Chemical choices at a beta-lactamase surface: a minibinder tutorial

How does a small protein hold a surface that is greasy in one place and charged in the next? The target is a beta-lactamase from Eubacteriales, possibly one domain of it; such enzymes break down beta-lactam antibiotics. Its site offers oily side chains (Pro123, Ile179, Leu181, Leu182, Leu190, Phe245), charged ones (Lys121, Arg183, Lys246, Asp275) and exposed backbone that can hydrogen-bond. A binder must match each with a suitable partner.

Both the structures and the binding effects described here are computed, not measured, and whether any design really binds is unknown. Each variant is compared with the incumbent, the best design so far, and takes its place only if the calculation favors it.

Target sequence: MKKKYFYNSLLICMIFMQLMGCNNQKIKLNNKSGDNSSFATSITSENATTKIVDYSKAFNGIEGCAVFYNNDKKEYQFYNKEACEIEVSPCSSFKIISTLTGLKNGILTSADTKMKYNGTKYPLEAWNKDLTLKEAFQTSCVWYFRSVIDKVGQDSMQAELNEIHYGNCDIREWKGGNINLLRELNGFWLESSLKISPKEQVNVLSIIFEGKTDFSRKNIETLKEIMLVERKGNISIYGKTGTGFKNNAWFVGWLENGSEKYSFAVHLSDGKGKDISGQMAKEIALKIISEYY

The starting binder, a 90-residue minibinder, is the first incumbent.

Starting binder: MIRVRERLGNYVVEITILRIIRSGGTIISIIFNVQVFRQDENGRETRIWERLVEREPDDDDDPNRTPEQRKERIRRAARFMLRQIILDPQ

Predicted starting complex, target first:
């Protein structure tokens, strides 16, 4: 009784707040006036400038898109801007949010938070042991993050996605679809109900890394530690891959170049005969950064 | 017996329907054998993983699927598993 009553009260409040947040964003995107709500104004892209860029050389015949958001200039740099506005499954790029929600709710406490392996053998041997958060993130270990997500719970996760405006915020298919015969490898983030565009990814990453969410600075630094891809000179690159169907691969992240800070997303939609992957999206992103940033 | 083999790079996934369990004509579970093999440079396959999976029908399972429709769903699952094993983590 007490636990159910408490959760029911909290759920009602969180649903109302999240629906209002999502509704304000939708209304603002549909309204030319872009009026007056301080929350809606801080999320809206109406105050940002847009630059169209040509990164086709980096894509080398693969079909996809890229968006970089310069947080200092408040400027989007779009390659294939229309494609950057199409919502698709985040796949393993959602582990960025799983990590932060896990840290916020005390399920995770540091990059070294270890989860006990339950003995279920997977074809990836790197998954078949006790893992720290860092190890699980870097091997994209589903059973680790499935445990985190289930401990956060659907109501708490829904409230968080609504607060940060994570794409369509749709996690109603909590257990996911039927794409994997092993049910524990499915989830709402993997070719299921949750969808997010490349532009929305960079908006979410921007508010997170600029400290405009209720995620603590300590937890954001833990996330950066596990996301670190490369540090070379004044450039630090942080990111996460995602691989789904043949038309869906991601690399999303954060770029620091001296004092300039960018959130970015690269999405691949057609390999034109090649098997696209999150690793291929990462290679393309690193080439873009090397040549243009 | 329905069996699907799909290959990507040096890996093969084989999924076999071993049994469809019915009660009064209604499917109540399906038993699969899921195997992963790694190929060497000579084409020889070594089984590196195997799991028996019993699956109850989901709410969206269609009891009227033909054997060919079932084979195609399993082929998509096998291809997706290969992509996750090979292409997502490295």
């Amino acid at each position: 009784m007490k636990k159910k009553y408490f959760y029911n009260s909290l759920l009602i409040c969180m649903i109302f707040m999240q629906l209002m947040g999502c509704n304000n964003q939708k209304i603002k995107l549909n309204n030319k006036s872009g009026d007056n709500s301080s929350f809606a104004t801080s999320i809206t892209s109406e105050n940002a400038t847009t630059k169209i860029v040509d990164y086709s050389k980096a894509f080398n015949g693969i079909e996809g898109c890229a968006v970089f958001y310069n947080n200092d200039k408040k400027e989007y740099q779009f390659y294939n801007k229309e494609a950057c506005e199409i919502e698709v499954s985040p796949c393993s790029s959602f582990k960025i949010i799983s990590t932060l929600t896990g840290l916020k709710n005390g399920i995770l406490t540091s990059a070294d938070t270890k989860m006990k392996y339950n003995g279920t053998k997977y074809p990836l041997e790197a998954w078949n042991k006790d893992l720290t958060l860092k190890e699980a993130f870097q091997t994209s270990c589903v059973w680790y993050f499935r445990s985190v997500i289930d401990k956060v719970g659907q109501d708490s996760m829904q409230a968080e996605l609504n607060e940060i405006h994570y794409g369509n915020c749709d996690i109603r298919e909590w257990k996911g679809g039927n794409i994997n015969l092993l049910r524990e490898l499915n989830g709402f983030w993997l070719e299921s109900s949750l969808k997010i565009s490349p532009k929305e990814q960079v908006n979410v990453l921007s508010i997170i890394f600029e400290g405009k969410t209720d995620f603590s600075r300590k937890n954001i630094e833990t996330l950066k530690e596990i996301m670190l891809v490369e540090r070379k000179g004044n450039i630090s690159i942080y990111g996460k891959t995602g691989t789904g169907f043949k038309n869906n691969a991601w690399f999303v992240g954060w770029l620091e170049n001296g004092s300039e800070k960018y959130s970015f997303a690269v999405h691949l939609s057609d390999g034109k005969g090649k098997d696209i992957s999150g690793q291929m999206a990462k290679e393309i992103a690193l080439k873009i950064i090397s040549e243009y940033y | 017996m329905i069996r699907v083999r799909e290959r990507l790079g040096n890996y093969v996934v084989e999924i076999t329907i071993l049994r469809i369990i019915r009660s009064g004509g209604t499917i109540i579970s399906i038993i699969f054998n899921v195997q992963v093999f790694r190929q060497d440079e000579n084409g020889r396959e070594t089984r590196i993983w195997e799991r028996l999976v019993e699956r109850e029908p989901d709410d969206d399972d269609d009891p009227n699927r033909t054997p060919e429709q079932r084979k195609e769903r399993i082929r998509r699952a096998a291809r997706f598993m290969l992509r996750q094993i090979i292409l997502d983590p490295q």

1. Q: The first variant makes three replacements in the binder: tryptophan 49 to tyrosine, aspartate 58 to glutamate and glutamine 84 to aspartate. Trp49, on a strand, packs against Lys121, Tyr122, Pro123 and Leu182, and its side chain hydrogen-bonds to the Lys121 backbone. Asp58, in a loop, sits near Asn178 and Arg183. Gln84, on the helix, hydrogen-bonds to the Thr243 backbone. Does the trio help?
A: It is disfavored by the calculation. Tyr49 keeps everything except Leu182, and Glu58 gains a salt bridge with Arg183, but Asp84 loses the hydrogen bond. That lost polar contact may matter, though the replacements are not tested separately. The incumbent stays.

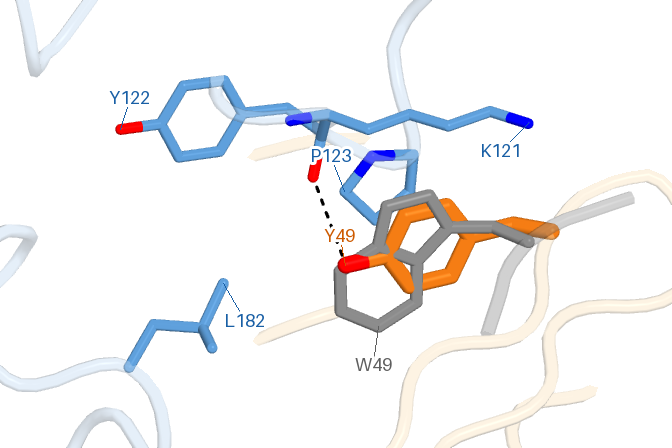
Close-up of tryptophan 49 to tyrosine, with the old side chain gray, the new one orange and target residues Lys121, Tyr122, Pro123 and Leu182 blue. Only one of the repeated predictions is pictured each time, with dashes for its possible hydrogen bonds; the text counts only contacts that most of the models share.

2. Q: Next come phenylalanine 32 to tyrosine, valine 34 to isoleucine and arginine 73 to histidine. Phe32 packs on Leu181 from a strand; Val34, on the same strand, only grazes that leucine. Arg73, on the helix, has no lasting contact. What happens?
A: This variant is expected to be a stronger binder, and all three replacements carry forward. Tyr32 stays on Leu181, Ile34 now packs there too, and His73 comes near Asn178 and Leu181. Isoleucine's extra bulk probably suits the greasy leucine, but the gain belongs to the set.

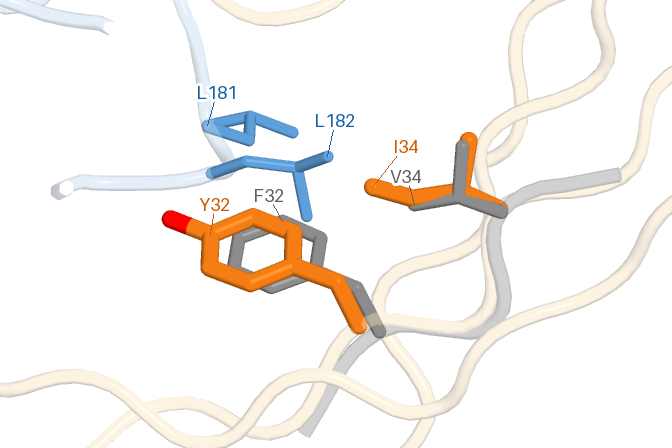
Close-up of valine 34 to isoleucine and phenylalanine 32 to tyrosine, with target residues Leu181 and Leu182.

3. Q: Consider isoleucine 15 to valine, arginine 55 to threonine and isoleucine 85 to leucine. Ile15, on a strand, packs on Leu181. Arg55, on another strand, also lies on Leu181 but close to the like-charged Arg183. Ile85, on the helix, covers Pro123. Is relieving the charge clash worthwhile?
A: The variant is predicted to be deleterious. Val15 keeps Leu181 and Leu85 adds Leu124 to Pro123, yet Thr55 packs on Arg183 instead of Leu181, and the salt bridge between Asp58 and Arg183 disappears. Threonine's shorter side chain may give up useful coverage. The incumbent stays.

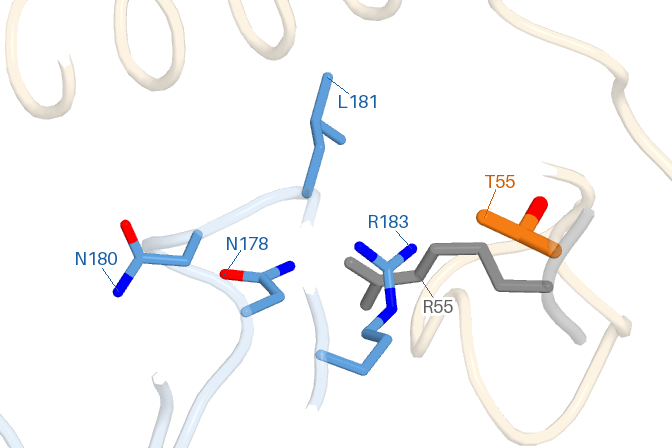
Close-up of arginine 55 to threonine, with target residues Asn178, Asn180, Leu181 and Arg183.

4. Q: Now glutamine 84 becomes arginine and proline 89 becomes leucine. In the incumbent, Gln84 is merely near Leu124. Pro89, in the C-terminal loop, packs on Leu124, Trp127 and Ser140, and its backbone hydrogen-bonds to Ser140. Can larger side chains do more?
A: The calculation expects a weaker binder. Arg84 reaches Trp127 and Leu89 touches Leu124 and Thr139, but the hydrogen bond to Ser140 is gone, as is Arg83's salt bridge with Asp275. The added packing perhaps fails to repay those polar losses. The incumbent is unchanged.

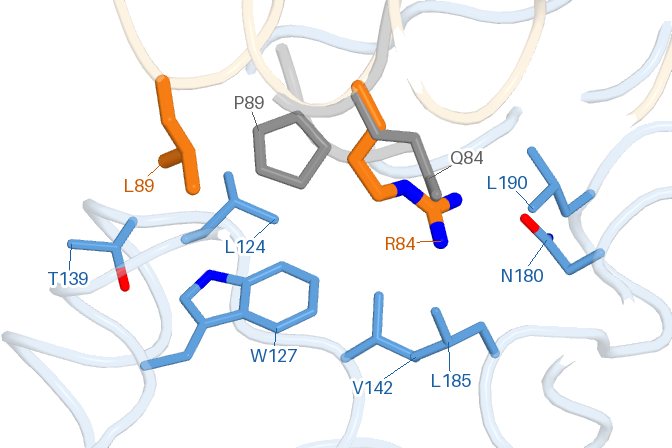
Close-up of proline 89 to leucine and glutamine 84 to arginine, the old binder laid onto the new pose, with target residues including Leu124, Trp127 and Thr139.

5. Q: Three replacements fall near the C-terminus: glutamine 84 to proline, leucine 87 to glutamate and aspartate 88 to glutamate. Gln84 has little contact; Leu87, in the loop, packs on Asp275 and Ser277; Asp88 hydrogen-bonds to Thr241 and Thr243. Can the acids improve the polar contacts?
A: This variant is strongly disfavored by the calculation. Glu87 does hydrogen-bond to Ser92, Ser140 and Thr243, but Glu88 is left beside Gln138 with little contact, and the whole binder shifts. Proline tends to disrupt helices, so Pro84 may contribute. The incumbent stays.

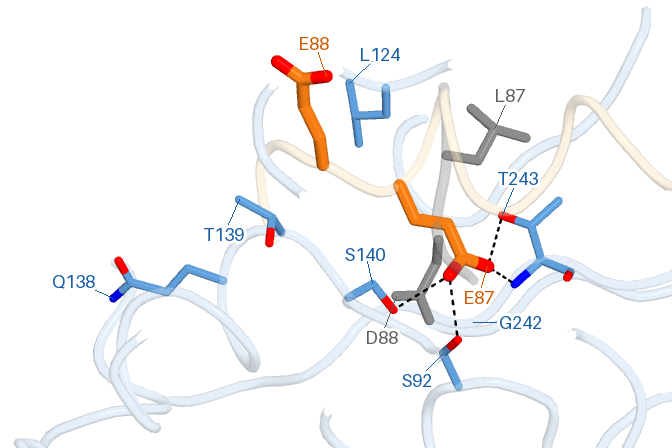
Close-up of leucine 87 to glutamate and aspartate 88 to glutamate, the old binder laid onto the new pose, with target residues including Ser92, Gln138, Ser140 and Thr243.

6. Q: Here leucine 8 becomes phenylalanine, glutamate 56 aspartate and phenylalanine 80 histidine. Leu8, on the first strand, is just within reach of Asp275. Glu56, in a loop, hydrogen-bonds to Arg183 through its backbone. Phe80, on the helix, packs among Ile179, Asn180, Leu190 and Gly244. Will an aromatic but more polar ring serve at 80?
A: The set is predicted to be highly deleterious. Phe8 gains packing on Asp275, but Asp56 loses its hydrogen bond, His80 keeps only Ile179 and Gly244, and the binder moves. Histidine's polarity probably suits this oily pocket poorly. The incumbent remains.

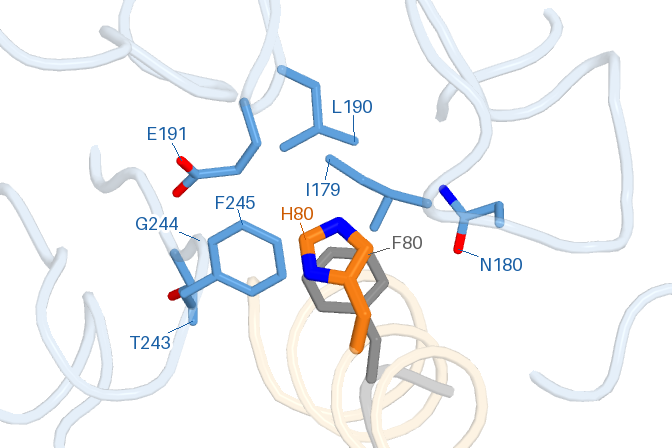
Close-up of phenylalanine 80 to histidine, with target residues including Ile179, Asn180, Leu190 and Gly244.

7. Q: What follows from arginine 51 to glutamine with proline 89 to methionine? Arg51, on a strand, packs on Leu182 and forms a salt bridge with Glu184; Pro89 has the loop contacts described above.
A: A weaker binder is expected. Gln51 only approaches Lys121 and Leu182, while Met89 keeps Leu124 but loses Trp127 and Ser140. Neutral glutamine cannot replace the salt bridge, a plausible but unisolated cost. The incumbent holds.

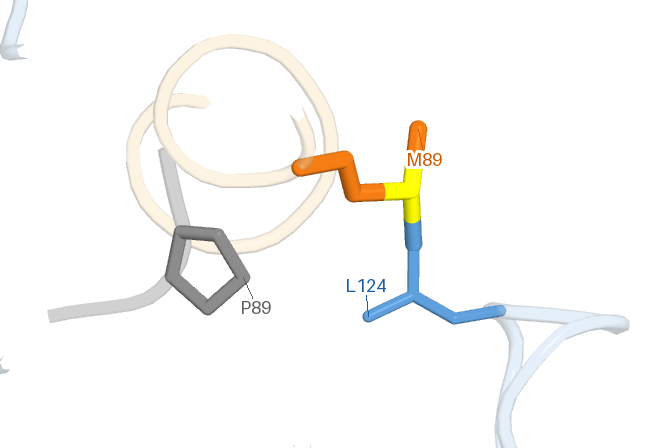
Close-up of proline 89 to methionine, the old binder laid onto the new pose, with target residue Leu124.

8. Q: Isoleucine 15 becomes glutamate, aspartate 61 valine and glutamine 84 histidine. Ile15 packs on Leu181, loop residue Asp61 touches nothing steadily, and Gln84 has only slight contact. Does a charge at 15 find a use?
A: The calculation disfavors this variant. Glu15 scarcely meets Leu181, Val61 still makes no contact, and His84 hovers near Ser92, Val142 and Thr243. The binder shifts, and Tyr32 and Arg55 leave Leu181. A charged side chain is probably a poor match for that leucine. No replacement is kept.

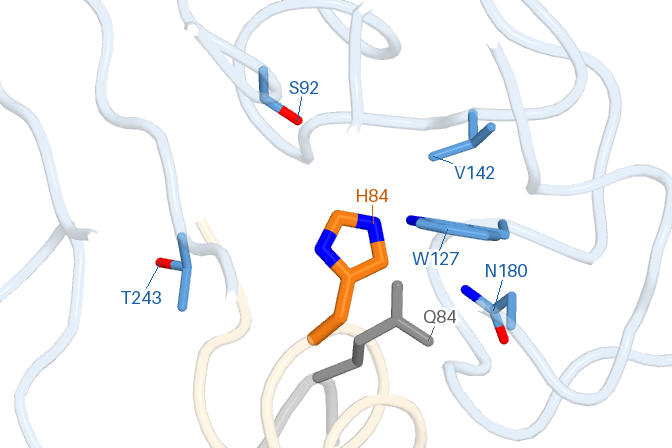
Close-up of glutamine 84 to histidine, with target residues including Ser92, Val142 and Thr243.

9. Q: Consider arginine 83 to aspartate, isoleucine 85 to arginine and aspartate 88 to threonine. Arg83, on the helix, packs on Lys246, pairs with Asp275 and hydrogen-bonds to the Ile276 backbone. Ile85 covers Pro123, and Asp88 hydrogen-bonds to two threonines. What does reversing the charge at 83 do?
A: The combination is predicted to be deleterious. Asp83 still packs on Lys246 but now faces the like-charged Asp275, probably a repulsion. Arg85 leaves Pro123, Thr88 has no steady contact, and the pose changes. The incumbent stays.

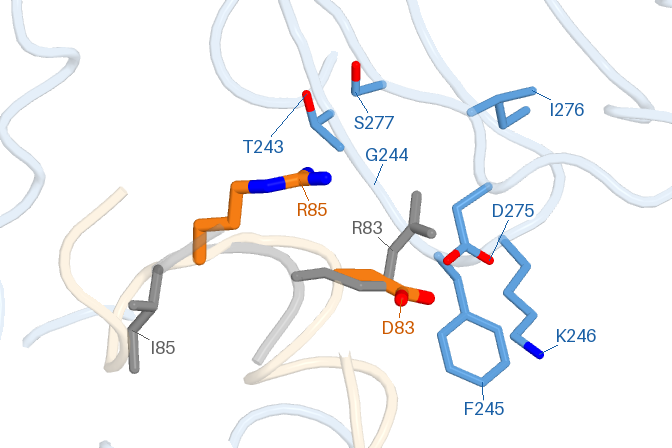
Close-up of arginine 83 to aspartate and isoleucine 85 to arginine, with target residues including Lys246, Asp275, Ile276 and Ser277.

10. Q: Now arginine 83 becomes glutamate and glutamine 90 lysine. Gln90, the last residue, hydrogen-bonds through its backbone to Ser92 and Thr243 and through its side chain to Trp189 and the Leu185 backbone. Can acid at 83 work with a base at 90?
A: The pair is expected to bind more weakly. Glu83 merely nears Gly244, and Lys90 has only loose contact with Gln138, Gln279 and Lys282. Losing Arg83's opposite-charge pairing with Asp275 likely hurts, but Gln90's network vanishes too. The incumbent is retained.

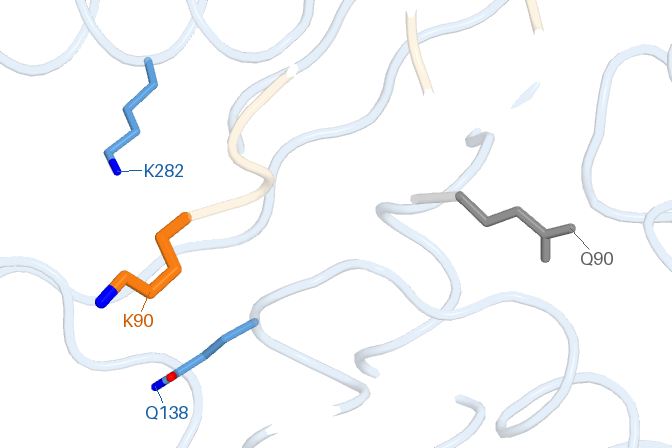
Close-up of glutamine 90 to lysine, the old binder laid onto the new pose, with target residues Gln138 and Lys282.

11. Q: Arginine 65 becomes glutamine, arginine 76 isoleucine and proline 89 leucine. Loop residue Arg65 has no steady contact, Arg76 packs on Phe245 from the helix, and Pro89 packs as before. Is a greasier surface better?
A: The calculation says no: the variant is disfavored. Ile76 stays on Phe245 and Gln65 remains idle, but Leu89 loses all steady contact, and Gln90 loses its hydrogen bonds to Ser92. The loosened C-terminal loop is one possible reason. The incumbent stands.

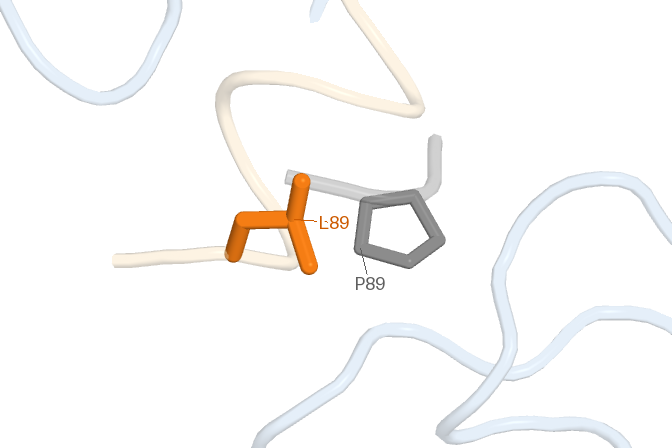
Close-up of proline 89 to leucine, the old binder laid onto the new pose, with no target residue close enough to be drawn.

12. Q: Try aspartate 88 to asparagine with proline 89 to glycine. Asp88 hydrogen-bonds to Thr241 and Thr243; Pro89 packs on Leu124, Trp127 and Ser140. Can smaller, neutral residues hold the loop?
A: They are predicted to be deleterious together. Asn88 only nears Thr139 and Ser140, and Gly89 scarcely meets Leu124. Glycine has no side chain to pack, which may contribute. The incumbent is kept.

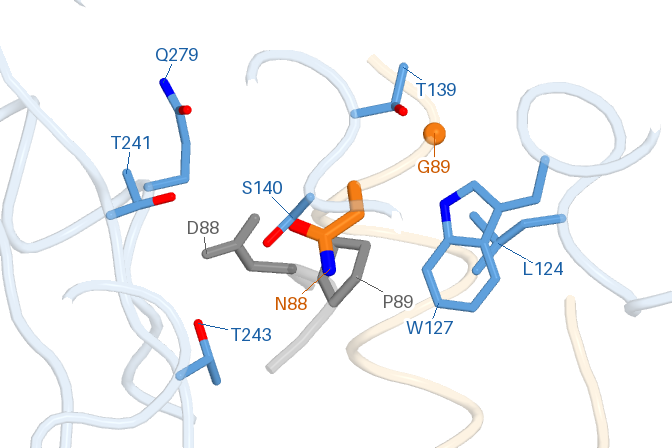
Close-up of aspartate 88 to asparagine and proline 89 to glycine, with target residues including Leu124, Trp127, Ser140, Thr241 and Thr243.

13. Q: Proline 89 becomes threonine and glutamine 90 arginine, altering the same packing and hydrogen-bond network. Does a positive terminus fit?
A: This variant, too, is expected to be a weaker binder. Thr89 has only slight contact with Gln138. Arg90 packs on Gln138 and its backbone hydrogen-bonds to Lys240 and Thr241, but it sits near the like-charged Lys282, a likely penalty. The incumbent remains.

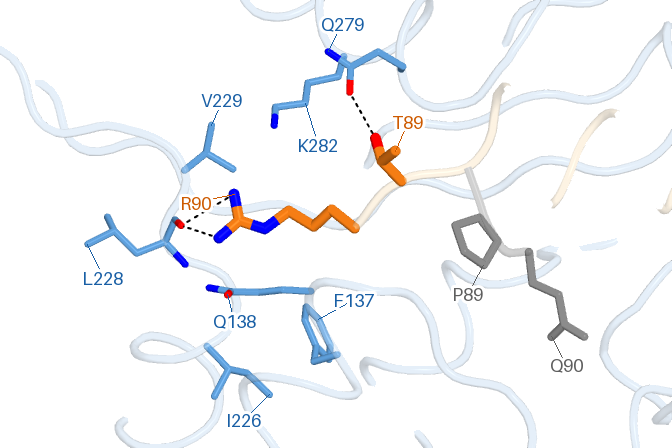
Close-up of glutamine 90 to arginine and proline 89 to threonine, the old binder laid onto the new pose, with target residues including Gln138, Gln279 and Lys282.

14. Q: Tryptophan 49 to tyrosine returns, now with arginine 51 to isoleucine. Trp49 packs on Lys121, Tyr122, Pro123 and Leu182, with its hydrogen bond to the Lys121 backbone; Arg51 packs on Leu182 and pairs with Glu184. What does the new pairing do?
A: It is favored by the calculation, so both replacements join the incumbent. Tyr49 again loses only Leu182. Ile51 gives up the salt bridge for loose contact, while Val53 now packs on Leu182 and His73 hydrogen-bonds to the Asn178 backbone. Arg83 also loses its salt bridge, so the contacts do not fully explain the gain.

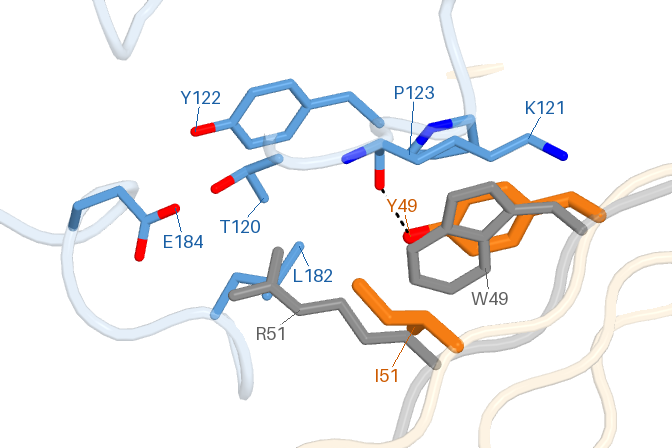
Close-up of tryptophan 49 to tyrosine and arginine 51 to isoleucine, with target residues including Lys121, Pro123, Leu182 and Glu184.

15. Q: Against this new incumbent, glycine 9 becomes phenylalanine, proline 63 glutamine and phenylalanine 80 leucine. Gly9 and Pro63, both in loops, lack steady contacts; Phe80 packs on Ile179, Asn180, Leu190, Gly244 and Phe245. Is a greasy side chain without a ring enough at 80?
A: The set is predicted to be deleterious. Leu80 keeps all those contacts except Asn180, Phe9 only nears Asp275, and Gln63 stays idle. Leucine's smaller, non-aromatic side chain may fill the pocket less well, but the other changes cloud the point. The incumbent stays.

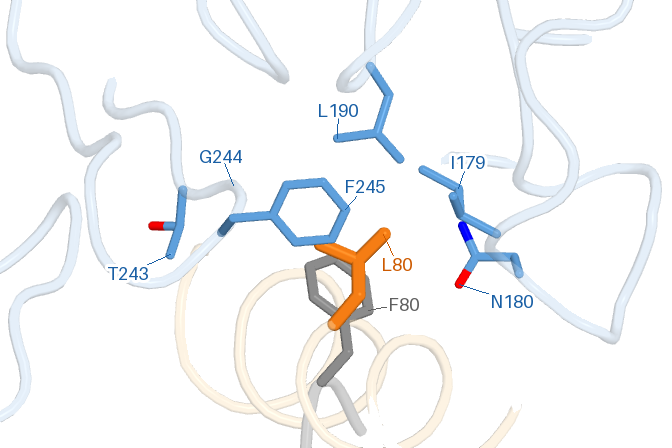
Close-up of phenylalanine 80 to leucine, with target residues including Ile179, Asn180, Leu190, Gly244 and Phe245.

The best design overall is therefore the incumbent from variant 14, with Tyr32, Ile34, Tyr49, Ile51 and His73. It is predicted to be a far stronger binder than the starting design.

Final binder: MIRVRERLGNYVVEITILRIIRSGGTIISIIYNIQVFRQDENGRETRIYEILVEREPDDDDDPNRTPEQRKEHIRRAARFMLRQIILDPQ

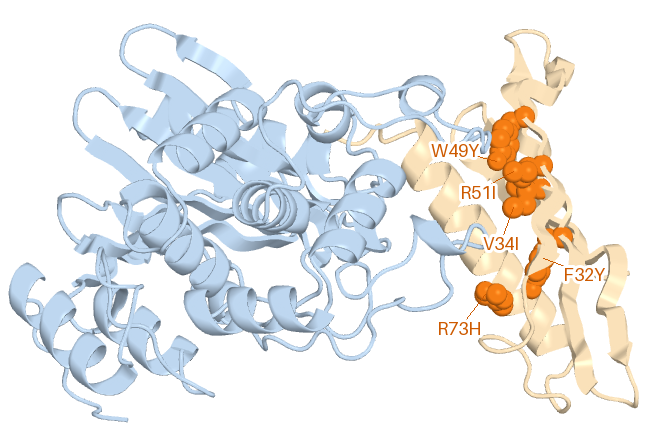
The whole final complex, with the target pale blue, the binder pale orange and the side chains that differ from the start shown as orange spheres.

What does this target want from a binder? Around Leu181, the predictions favor greasy or aromatic side chains at 15, 32 and 34, and give no support to a charge at 15. At 49, tyrosine packs beside Lys121 and Pro123 and keeps the backbone hydrogen bond, though its value depends on its companions. At 51, isoleucine is accepted alongside Tyr49.

On the helix, the predictions favor phenylalanine at 80, among Ile179, Leu190 and Phe245; histidine and leucine both appear in losing sets. They favor arginine at 83, near Lys246, Asp275 and exposed backbone, over either acid. A greasy residue at 85 suits Pro123, and no tested replacement for Gln84 wins.

In the C-terminal loop, Asp88, Pro89 and Gln90 are best left alone: every set that alters them loses. Their contacts vary even between favored designs, so this is a caution, not a mechanism. Most replacements were tested together, so each lesson about a single position remains tentative.